# Designing a minibinder for a clostridial ubiquitin-like domain

The target is a ubiquitin-like domain-containing protein from Clostridia, possibly one domain of a longer chain.

Target sequence: METIIVELFVPATSSTFDFQLPSTGRVCDIVNEIIRILEATQQNLQFDKELPVLCDLEHGRSLNPAAFIAQTGIHDGSRLMLI

Starting binder, a 94-residue helical miniprotein: NSYSKDYAEILLKVLEKVVEAAEEEELSEEELKKKIDEIIDEVLDEEEEEEEEEEYETREEAKKRLLKTMQKLIPHLLDPEFRKMMLEFFRNNQ

Backbone model:
Amino acid sequence: METIIVELFVPATSSTFDFQLPSTGRVCDIVNEIIRILEATQQNLQFDKELPVLCDLEHGRSLNPAAFIAQTGIHDGSRLMLI
Amino acid sequence: NSYSKDYAEILLKVLEKVVEAAEEEELSEEELKKKIDEIIDEVLDEEEEEEEEEEYETREEAKKRLLKTMQKLIPHLLDPEFRKMMLEFFRNNQ
Repeated sequence: METIIVELFVPATSSTFDFQLPSTGRVCDIVNEIIRILEATQQNLQFDKELPVLCDLEHGRSLNPAAFIAQTGIHDGSRLMLI
Repeated sequence: NSYSKDYAEILLKVLEKVVEAAEEEELSEEELKKKIDEIIDEVLDEEEEEEEEEEYETREEAKKRLLKTMQKLIPHLLDPEFRKMMLEFFRNNQ
């Protein structure tokens, strides 16, 4: 199994999305992919040059952008927020 | 590329203080904007006490970035359900 499905709340859109994420790779790369998808699919959404912060709502913490996703405790059904 | 660890920690500290302030009393949008500005200054002043040689323009850039992010959150900060979610987030901090 190479992917997980998470619930991502994006306050800028006032919406929650289901995202299929790779279960490998670094958090920063995953955030960049999420941004590309959101900018391509959401009207009037554009993120700054600086990466937004990805938070784990279940554990009350931000995810380290340099960490591998496998080290974060994120799993199928995790609830995340992008700010 | 990626956000710095320091920025994420500062942003979450600001957000925690703002959520707590909004829970203590019903704030109008204008009052919330003023409170956000005050809290950002408070947090940035606190961080600079440990690193007195920070560049003046670096603080200005940090405040601008924090304000931009917090402004996007204002509609949610006025929503009690969002504040409830954020209070749980901060309680769950590992």

The target's site combines nonpolar residues, including Phe9, Pro11, Val53, Leu57, Met81 and Ile83, with polar ones such as Ser14, Asp48 and His59. The binder meets it with helix 1 (Tyr7, Ala8, Leu11), helix 3 (Arg65, Lys68, Leu73, His76) and helix 4 (Phe82, Met85, Met86, Phe89, Asn92).

All structures and binding outcomes here are computed predictions, not measurements. Every substitution is in the binder, and each design is compared with the baseline, the best design up to that point.

## Design 1: Arg65→Lys + Thr69→Pro + Asn92→Leu

Think of this trio as a predicted upgrade to binding. In helix 4, position 92 trades a hydrogen bond to the target's Glu58 backbone for packing against its His59, plausibly a good use of a nonpolar side chain. Lys65 loses arginine's contacts with target Glu50 and Leu51, while Pro69, like threonine, only grazes target Ile83. The binder's Tyr3 also gains a hydrogen bond to the target's Leu54 backbone. No substitution can claim the gain alone, and all three enter the baseline.

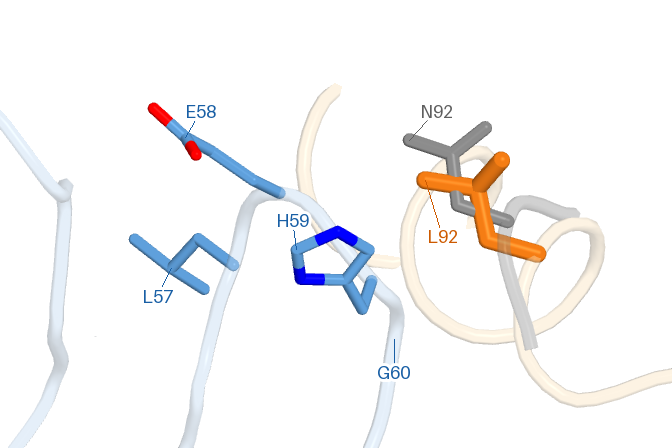
Asn92→Leu beside target Glu58 and His59, with the old side chain gray, the new one orange and target residues blue. These views use one predicted model apiece and draw its polar contacts as dashes; the discussion ignores those that don't recur across predictions.

## Design 2: Ser2→Gly + Leu73→Ala + Leu92→Pro

This variant's predicted grip on the target is far looser than before. No reliable complex emerges, so only the old contacts can guide us. Alanine shortens the side chain that rested on target Pro11, and proline may distort helix 4 where it met target His59. The baseline stands.

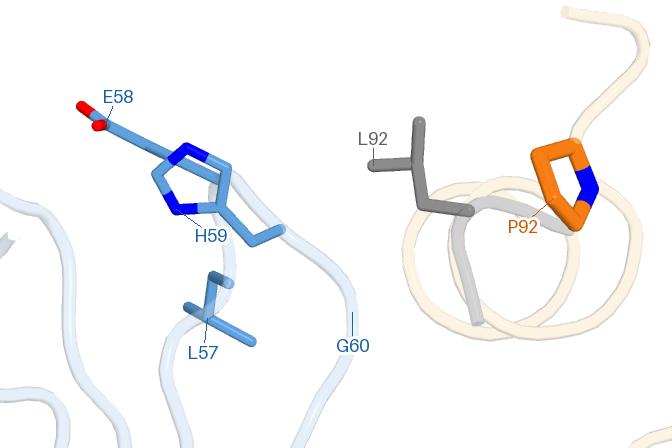
Leu92→Pro near target His59, overlaid on the baseline's pose.

## Design 3: Asn1→Arg + His76→Met + Leu92→Gly

Predicted binding under these substitutions is severely impaired, and the binder's placement becomes uncertain. His76 had packed against target Phe9, Pro11 and Ser14 while hydrogen-bonding to Ser14 and the Pro11 backbone. Methionine cannot replicate those bonds, and glycine has no side chain to offer target His59. Either loss could matter.

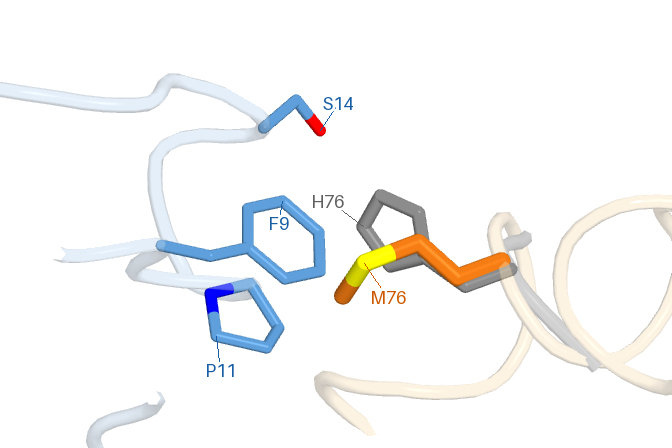
His76→Met with target Phe9, Pro11 and Ser14, overlaid on the baseline's pose.

## Design 4: Leu15→Trp + Leu73→Phe + Phe82→Trp

Here's what this set does to the binder: it sharply lowers predicted affinity. The original residues lay against target Ile83 (lightly), Pro11 and Phe9, respectively. Every replacement is bulkier, so crowding is a reasonable guess, though there is no trustworthy structure to check it against.

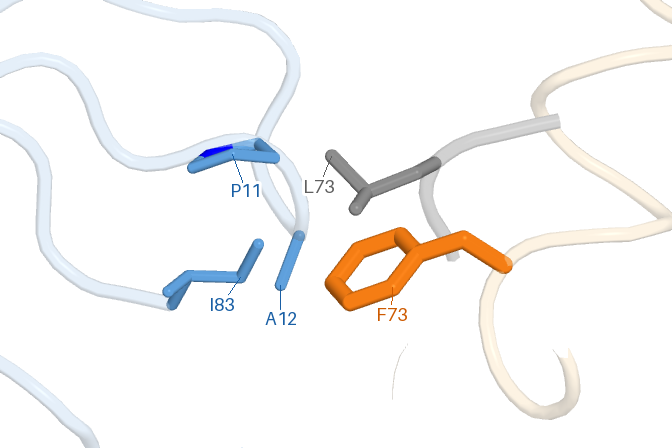
Leu73→Phe with target Pro11, Ala12 and Ile83.

## Design 5: Tyr3→Gln + Met85→Gln + Phe89→Met

Think of these as a large downgrade to predicted binding. Phe89 had spanned target Cys55, Leu57, Gly60 and Arg61, whereas methionine reaches only Leu57 and Gly60. Polar Gln85 gives up target Leu57, and Gln3 loses the tyrosine's packing and hydrogen bonds. The binder shifts, making new contacts through Leu12 but losing His76's bond to target Ser14. Thinner nonpolar packing probably contributes.

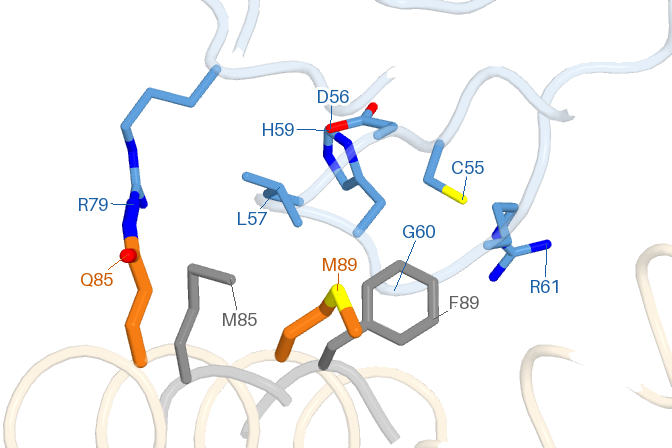
Phe89→Met + Met85→Gln around target Cys55, Leu57, Gly60 and Arg61.

## Design 6: Lys5→Gln + Lys72→Ser + Asn93→Ser

The modelled grip on the target is tighter than before. The new side chains explain little: Gln5 brushes target Asn64, Ser72 keeps lysine's contact with target Ala12, and Ser93 touches target Gly60 more lightly than asparagine did.

Elsewhere, Lys65 settles against target Leu51, Lys68 hydrogen-bonds to the target's Gln46 backbone, and Phe82 reaches target Met81, while Tyr3 loses several contacts. The shorter side chains may let the helices seat differently. All three substitutions join the baseline.

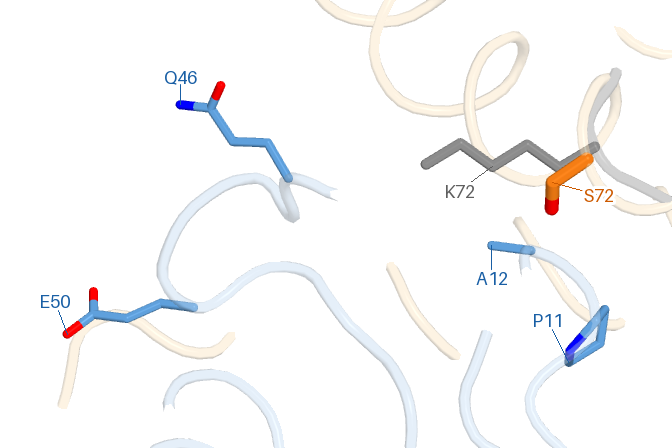
Lys72→Ser near target Pro11 and Ala12.

## Design 7: Leu73→Pro + Met85→His + Leu92→Trp

Binding is predicted to be badly impaired, with no dependable arrangement of the two proteins. Proline could disrupt helix 3 where it meets target Pro11, histidine brings polarity to the contact with target Leu57, and tryptophan needs much more room beside target His59. Their effects cannot be separated.

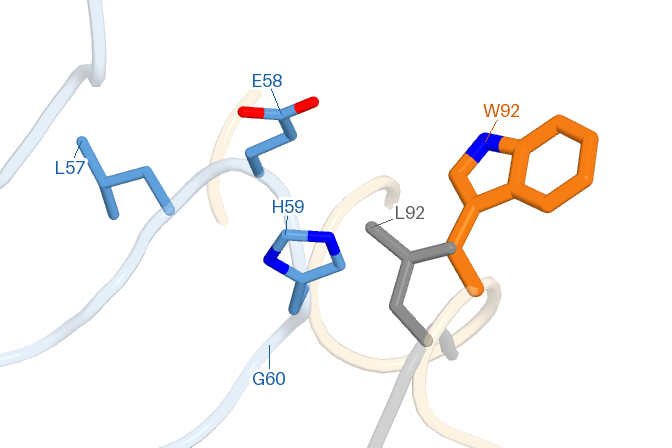
Leu92→Trp beside target His59, overlaid on the baseline's pose.

## Design 8: Lys65→Arg + Pro69→Thr + Leu92→Asn

Undoing the substitutions of design 1 lowers predicted affinity. Arg65 forms a salt bridge with target Glu50, Thr69 packs against target Ile83, and Asn92 bonds to the target's Glu58 backbone while still touching His59. However, Tyr7, Lys68 and Ser72 lose their contacts with target Leu51, Gln46 and Ala12, respectively. New polar bonds need not pay off, perhaps because these groups already interact well with water. The baseline keeps Lys65, Pro69 and Leu92.

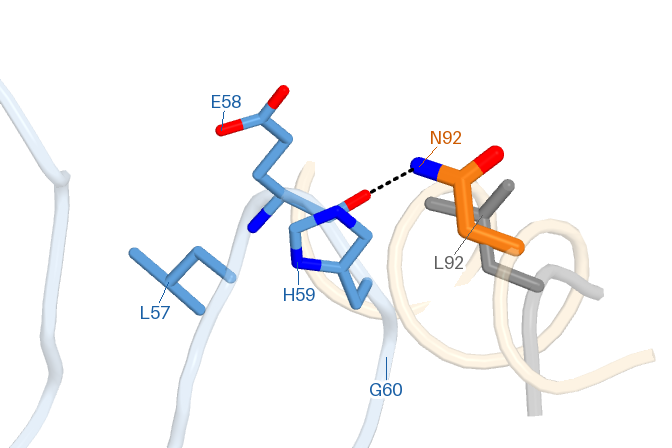
Leu92→Asn beside target Glu58 and His59.

## Design 9: Asn1→Ser + Phe89→Leu + Ser93→Ala

Think of this combination as a major predicted downgrade, leaving no credible bound structure. Asn1 had no stable target contact and Ser93 only glancing ones, so suspicion falls on position 89. Leucine is nonpolar, but may be unable to cover the target patch from Cys55 to Arg61 as a flat ring does.

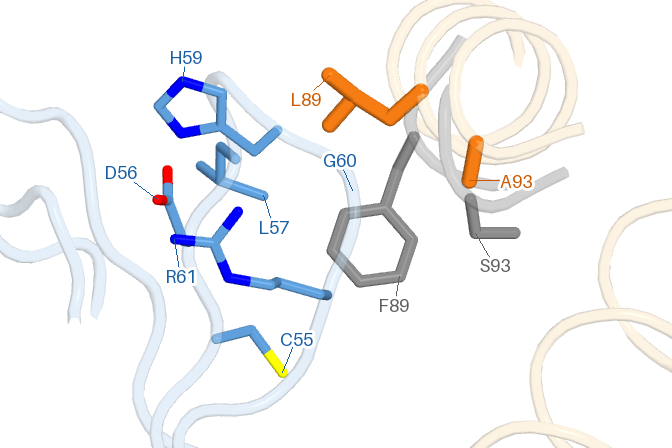
Phe89→Leu + Ser93→Ala near target Cys55, Leu57, Gly60 and Arg61, overlaid on the baseline's pose.

## Design 10: Leu12→His + Lys68→Tyr + Phe89→Trp

This variant's computed grip is much looser. Trp89 keeps phenylalanine's partners and adds a hydrogen bond to the target's Asp56 backbone. Tyr68 packs against target Asp48 and Leu51 and bonds to the Asp48 backbone, but sacrifices lysine's salt bridge. His12 makes no lasting contact, and Ala8, Phe82 and Leu92 each lose a partner. The lost charge pair or displacement by larger rings could be responsible.

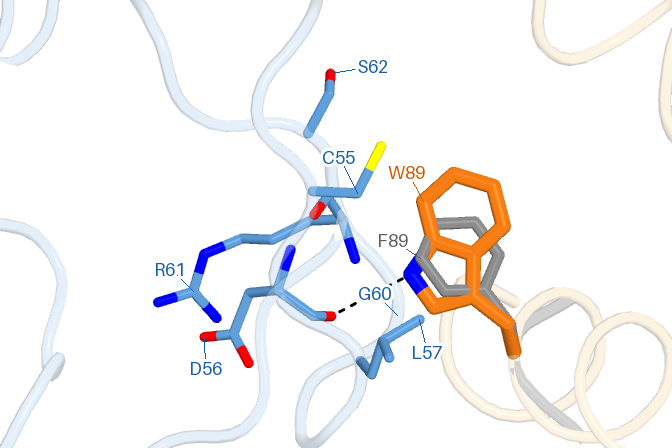
Phe89→Trp among target Cys55, Asp56, Leu57, Gly60 and Arg61.

## Design 11: Asn1→Met + Ser4→Ala + Asp6→Ile

Predicted binding is essentially preserved. None of these N-terminal positions had a steady hold on the target, and afterward only Ala4 skims target Pro65. Small contact changes elsewhere appear to balance out. Extra nonpolar character seems to buy nothing here, and the substitutions are not carried forward.

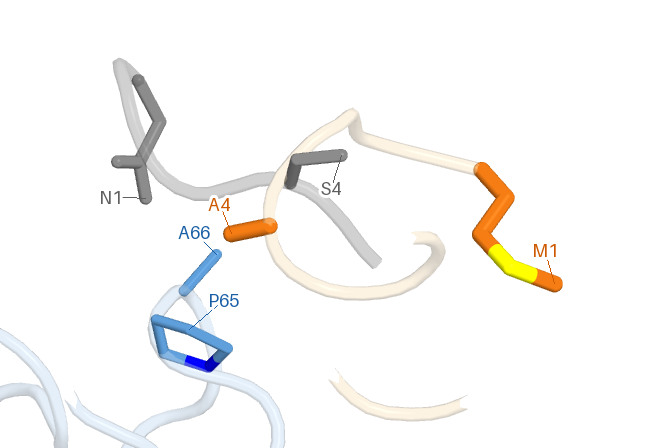
Ser4→Ala + Asn1→Met with target Pro65 and Ala66.

## Design 12: Glu29→Pro + Glu49→Lys + Glu54→Ile

Here's what this trio does: it keeps predicted affinity about the same. These positions, in helix 2 and a loop, make no sustained target contact before or after, which probably explains why even a charge reversal is tolerated. The baseline is unchanged.

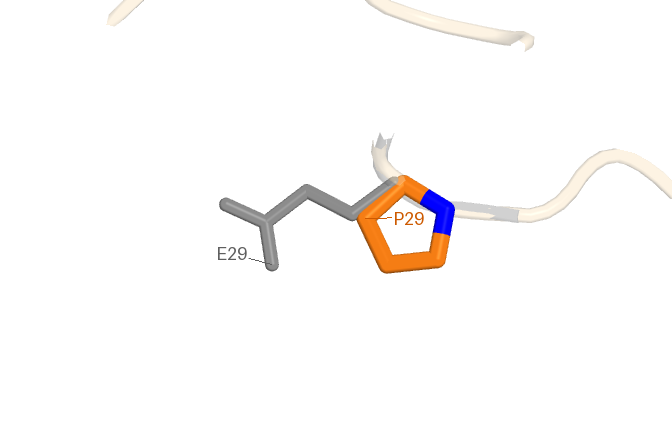
Glu29→Pro, with no target residue close enough to draw.

## Design 13: Leu73→Lys + Phe89→Lys + Leu92→Met

Think of these as a steep downgrade to modelled binding, with no convincing docked arrangement. Lysines replace the nonpolar groups that covered target Pro11 and the patch around target Leu57. Burying charge is costly, and Lys89 might also be repelled by target Arg61. Methionine at 92 is a milder change whose effect is hidden.

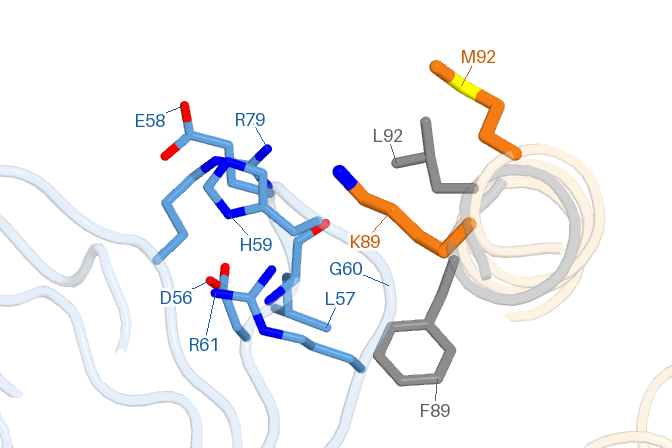
Phe89→Lys + Leu92→Met near target Leu57, His59 and Arg61, overlaid on the baseline's pose.

## Design 14: Leu15→Thr + Met85→Ala + Phe89→His

The predicted grip is far looser, and the binder has no well-defined position. Met85 and Phe89 had both leaned on target Leu57. Alanine is much shorter, and histidine's ring is smaller and more polar, so that leucine probably loses cover. Thr15 also trims a residue that lightly touched target Ile83.

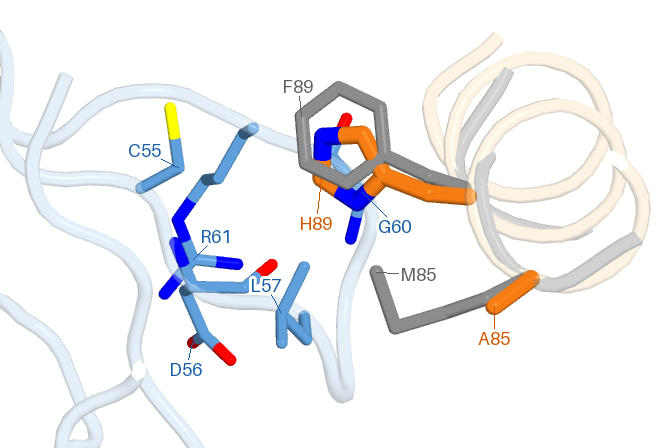
Phe89→His + Met85→Ala around target Leu57, overlaid on the baseline's pose.

## Design 15: Gln5→Glu + Glu88→Asn + Leu92→Asn

Binding under this set is predicted to be impaired. Position 5 still only brushes target Asn64, and position 88 stays out of contact. Asn92 exchanges packing on target His59 for the bond to the target's Glu58 backbone. Lys65 moves to a salt bridge with target Glu50, and both it and Tyr7 leave target Leu51. Together with design 8, this suggests leucine suits position 92 better, though neither design isolates it.

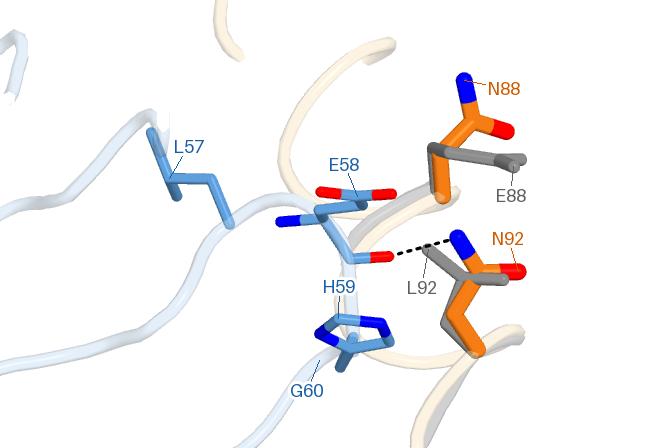
Leu92→Asn + Glu88→Asn near target Glu58 and His59.

## Design 16: Tyr7→Trp + Ala8→Leu + Leu12→Asn

These helix 1 substitutions greatly lower predicted affinity. Trp7 retains target Leu51 but loses Val53. Leu8 keeps target Val53 and adds Ser62, to which Asn12 now hydrogen-bonds. Meanwhile Leu11 slides from target Ile83 to Val53, and Lys68 loses its bond to target Gln46. The added bulk may push helix 1 out of place.

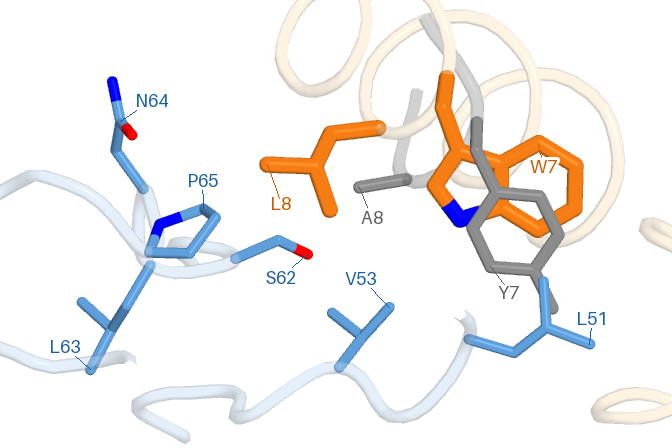
Ala8→Leu + Tyr7→Trp near target Leu51, Val53 and Ser62.

## Design 17: Tyr3→Val + Leu12→Ser + Phe89→Leu

Think of this set as a large predicted downgrade, again without a reliable complex. Tyr3 and Leu12 had only marginal target contacts in the baseline. Leucine at 89 is shared with design 9, where its companions differed, strengthening the inference that the ring against target Cys55, Leu57, Gly60 and Arg61 matters.

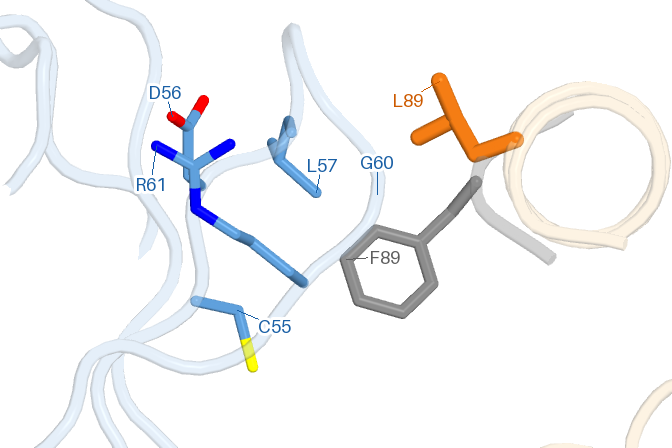
Phe89→Leu with target Cys55, Leu57, Gly60 and Arg61, overlaid on the baseline's pose.

## Design 18: Leu11→Lys + Leu15→Ile + Leu92→Val

This variant's modelled grip is much looser than the baseline's. Val92 still meets target His59, and Ile15 still grazes target Ile83. Lys11, however, replaces packing on Ile83 with a hydrogen bond to its backbone, while Tyr7 loses target Leu51 and Val53. A charge in this nonpolar cluster plausibly unsettles helix 1.

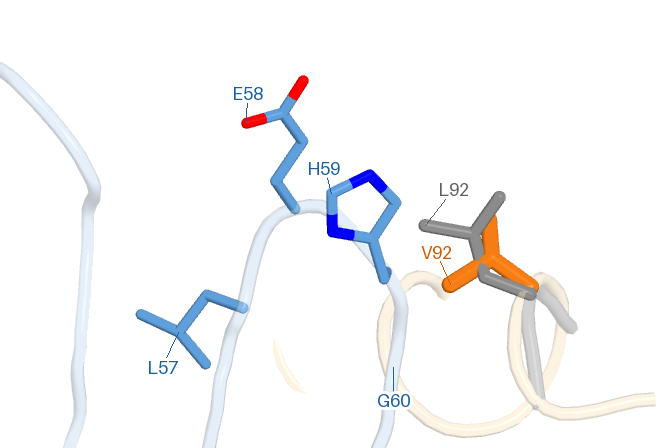
Leu92→Val beside target His59.

## What this target wants from a binder

The best design overall is design 6, which has a confidently modelled interface and is predicted to bind better than the start. It carries Lys5→Gln + Arg65→Lys + Thr69→Pro + Lys72→Ser + Asn92→Leu + Asn93→Ser.

Final binder: NSYSQDYAEILLKVLEKVVEAAEEEELSEEELKKKIDEIIDEVLDEEEEEEEEEEYETREEAKKKLLKPMQSLIPHLLDPEFRKMMLEFFRLSQ

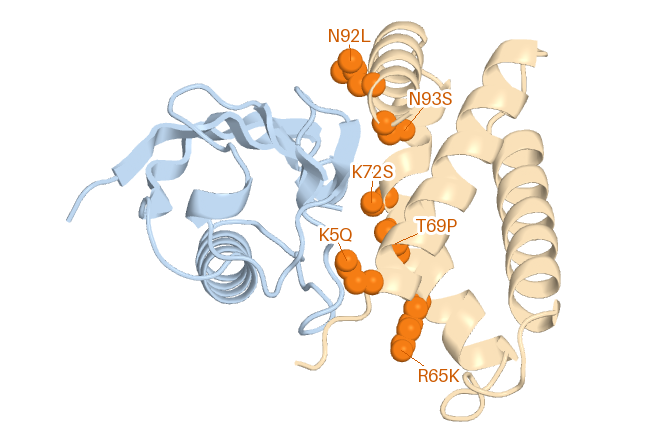
The final complex, with the target pale blue, the binder pale orange and side chains that differ from the start as orange spheres.

Because substitutions always came in groups, preferences at single positions are inferences. In helix 4, the predictions favor phenylalanine at 89, spanning target Cys55, Leu57, Gly60 and Arg61. Every design replacing it fares far worse. Around it they favor nonpolar side chains: Phe82 against target Phe9 and Met81, Met85 against target Leu57, Met86 against target Met81, and Leu92 against target His59.

In helix 3, they favor leucine at 73 on target Pro11, and histidine at 76, which both packs and hydrogen-bonds at target Pro11 and Ser14. Lys68 supplies a positive charge for target Asp48, with Lys65 and Ser72 resting on target Leu51 and Ala12. In helix 1, they favor Tyr7, a small Ala8 and a nonpolar Leu11 over the target's Leu51, Val53 and Ile83.

The predictions argue against adding charge or bulk to these packed patches, shrinking their main side chains, placing proline at 73 or 92, and trading nonpolar packing for an extra hydrogen bond. The positions tried away from the interface tolerate change but offer no predicted gain.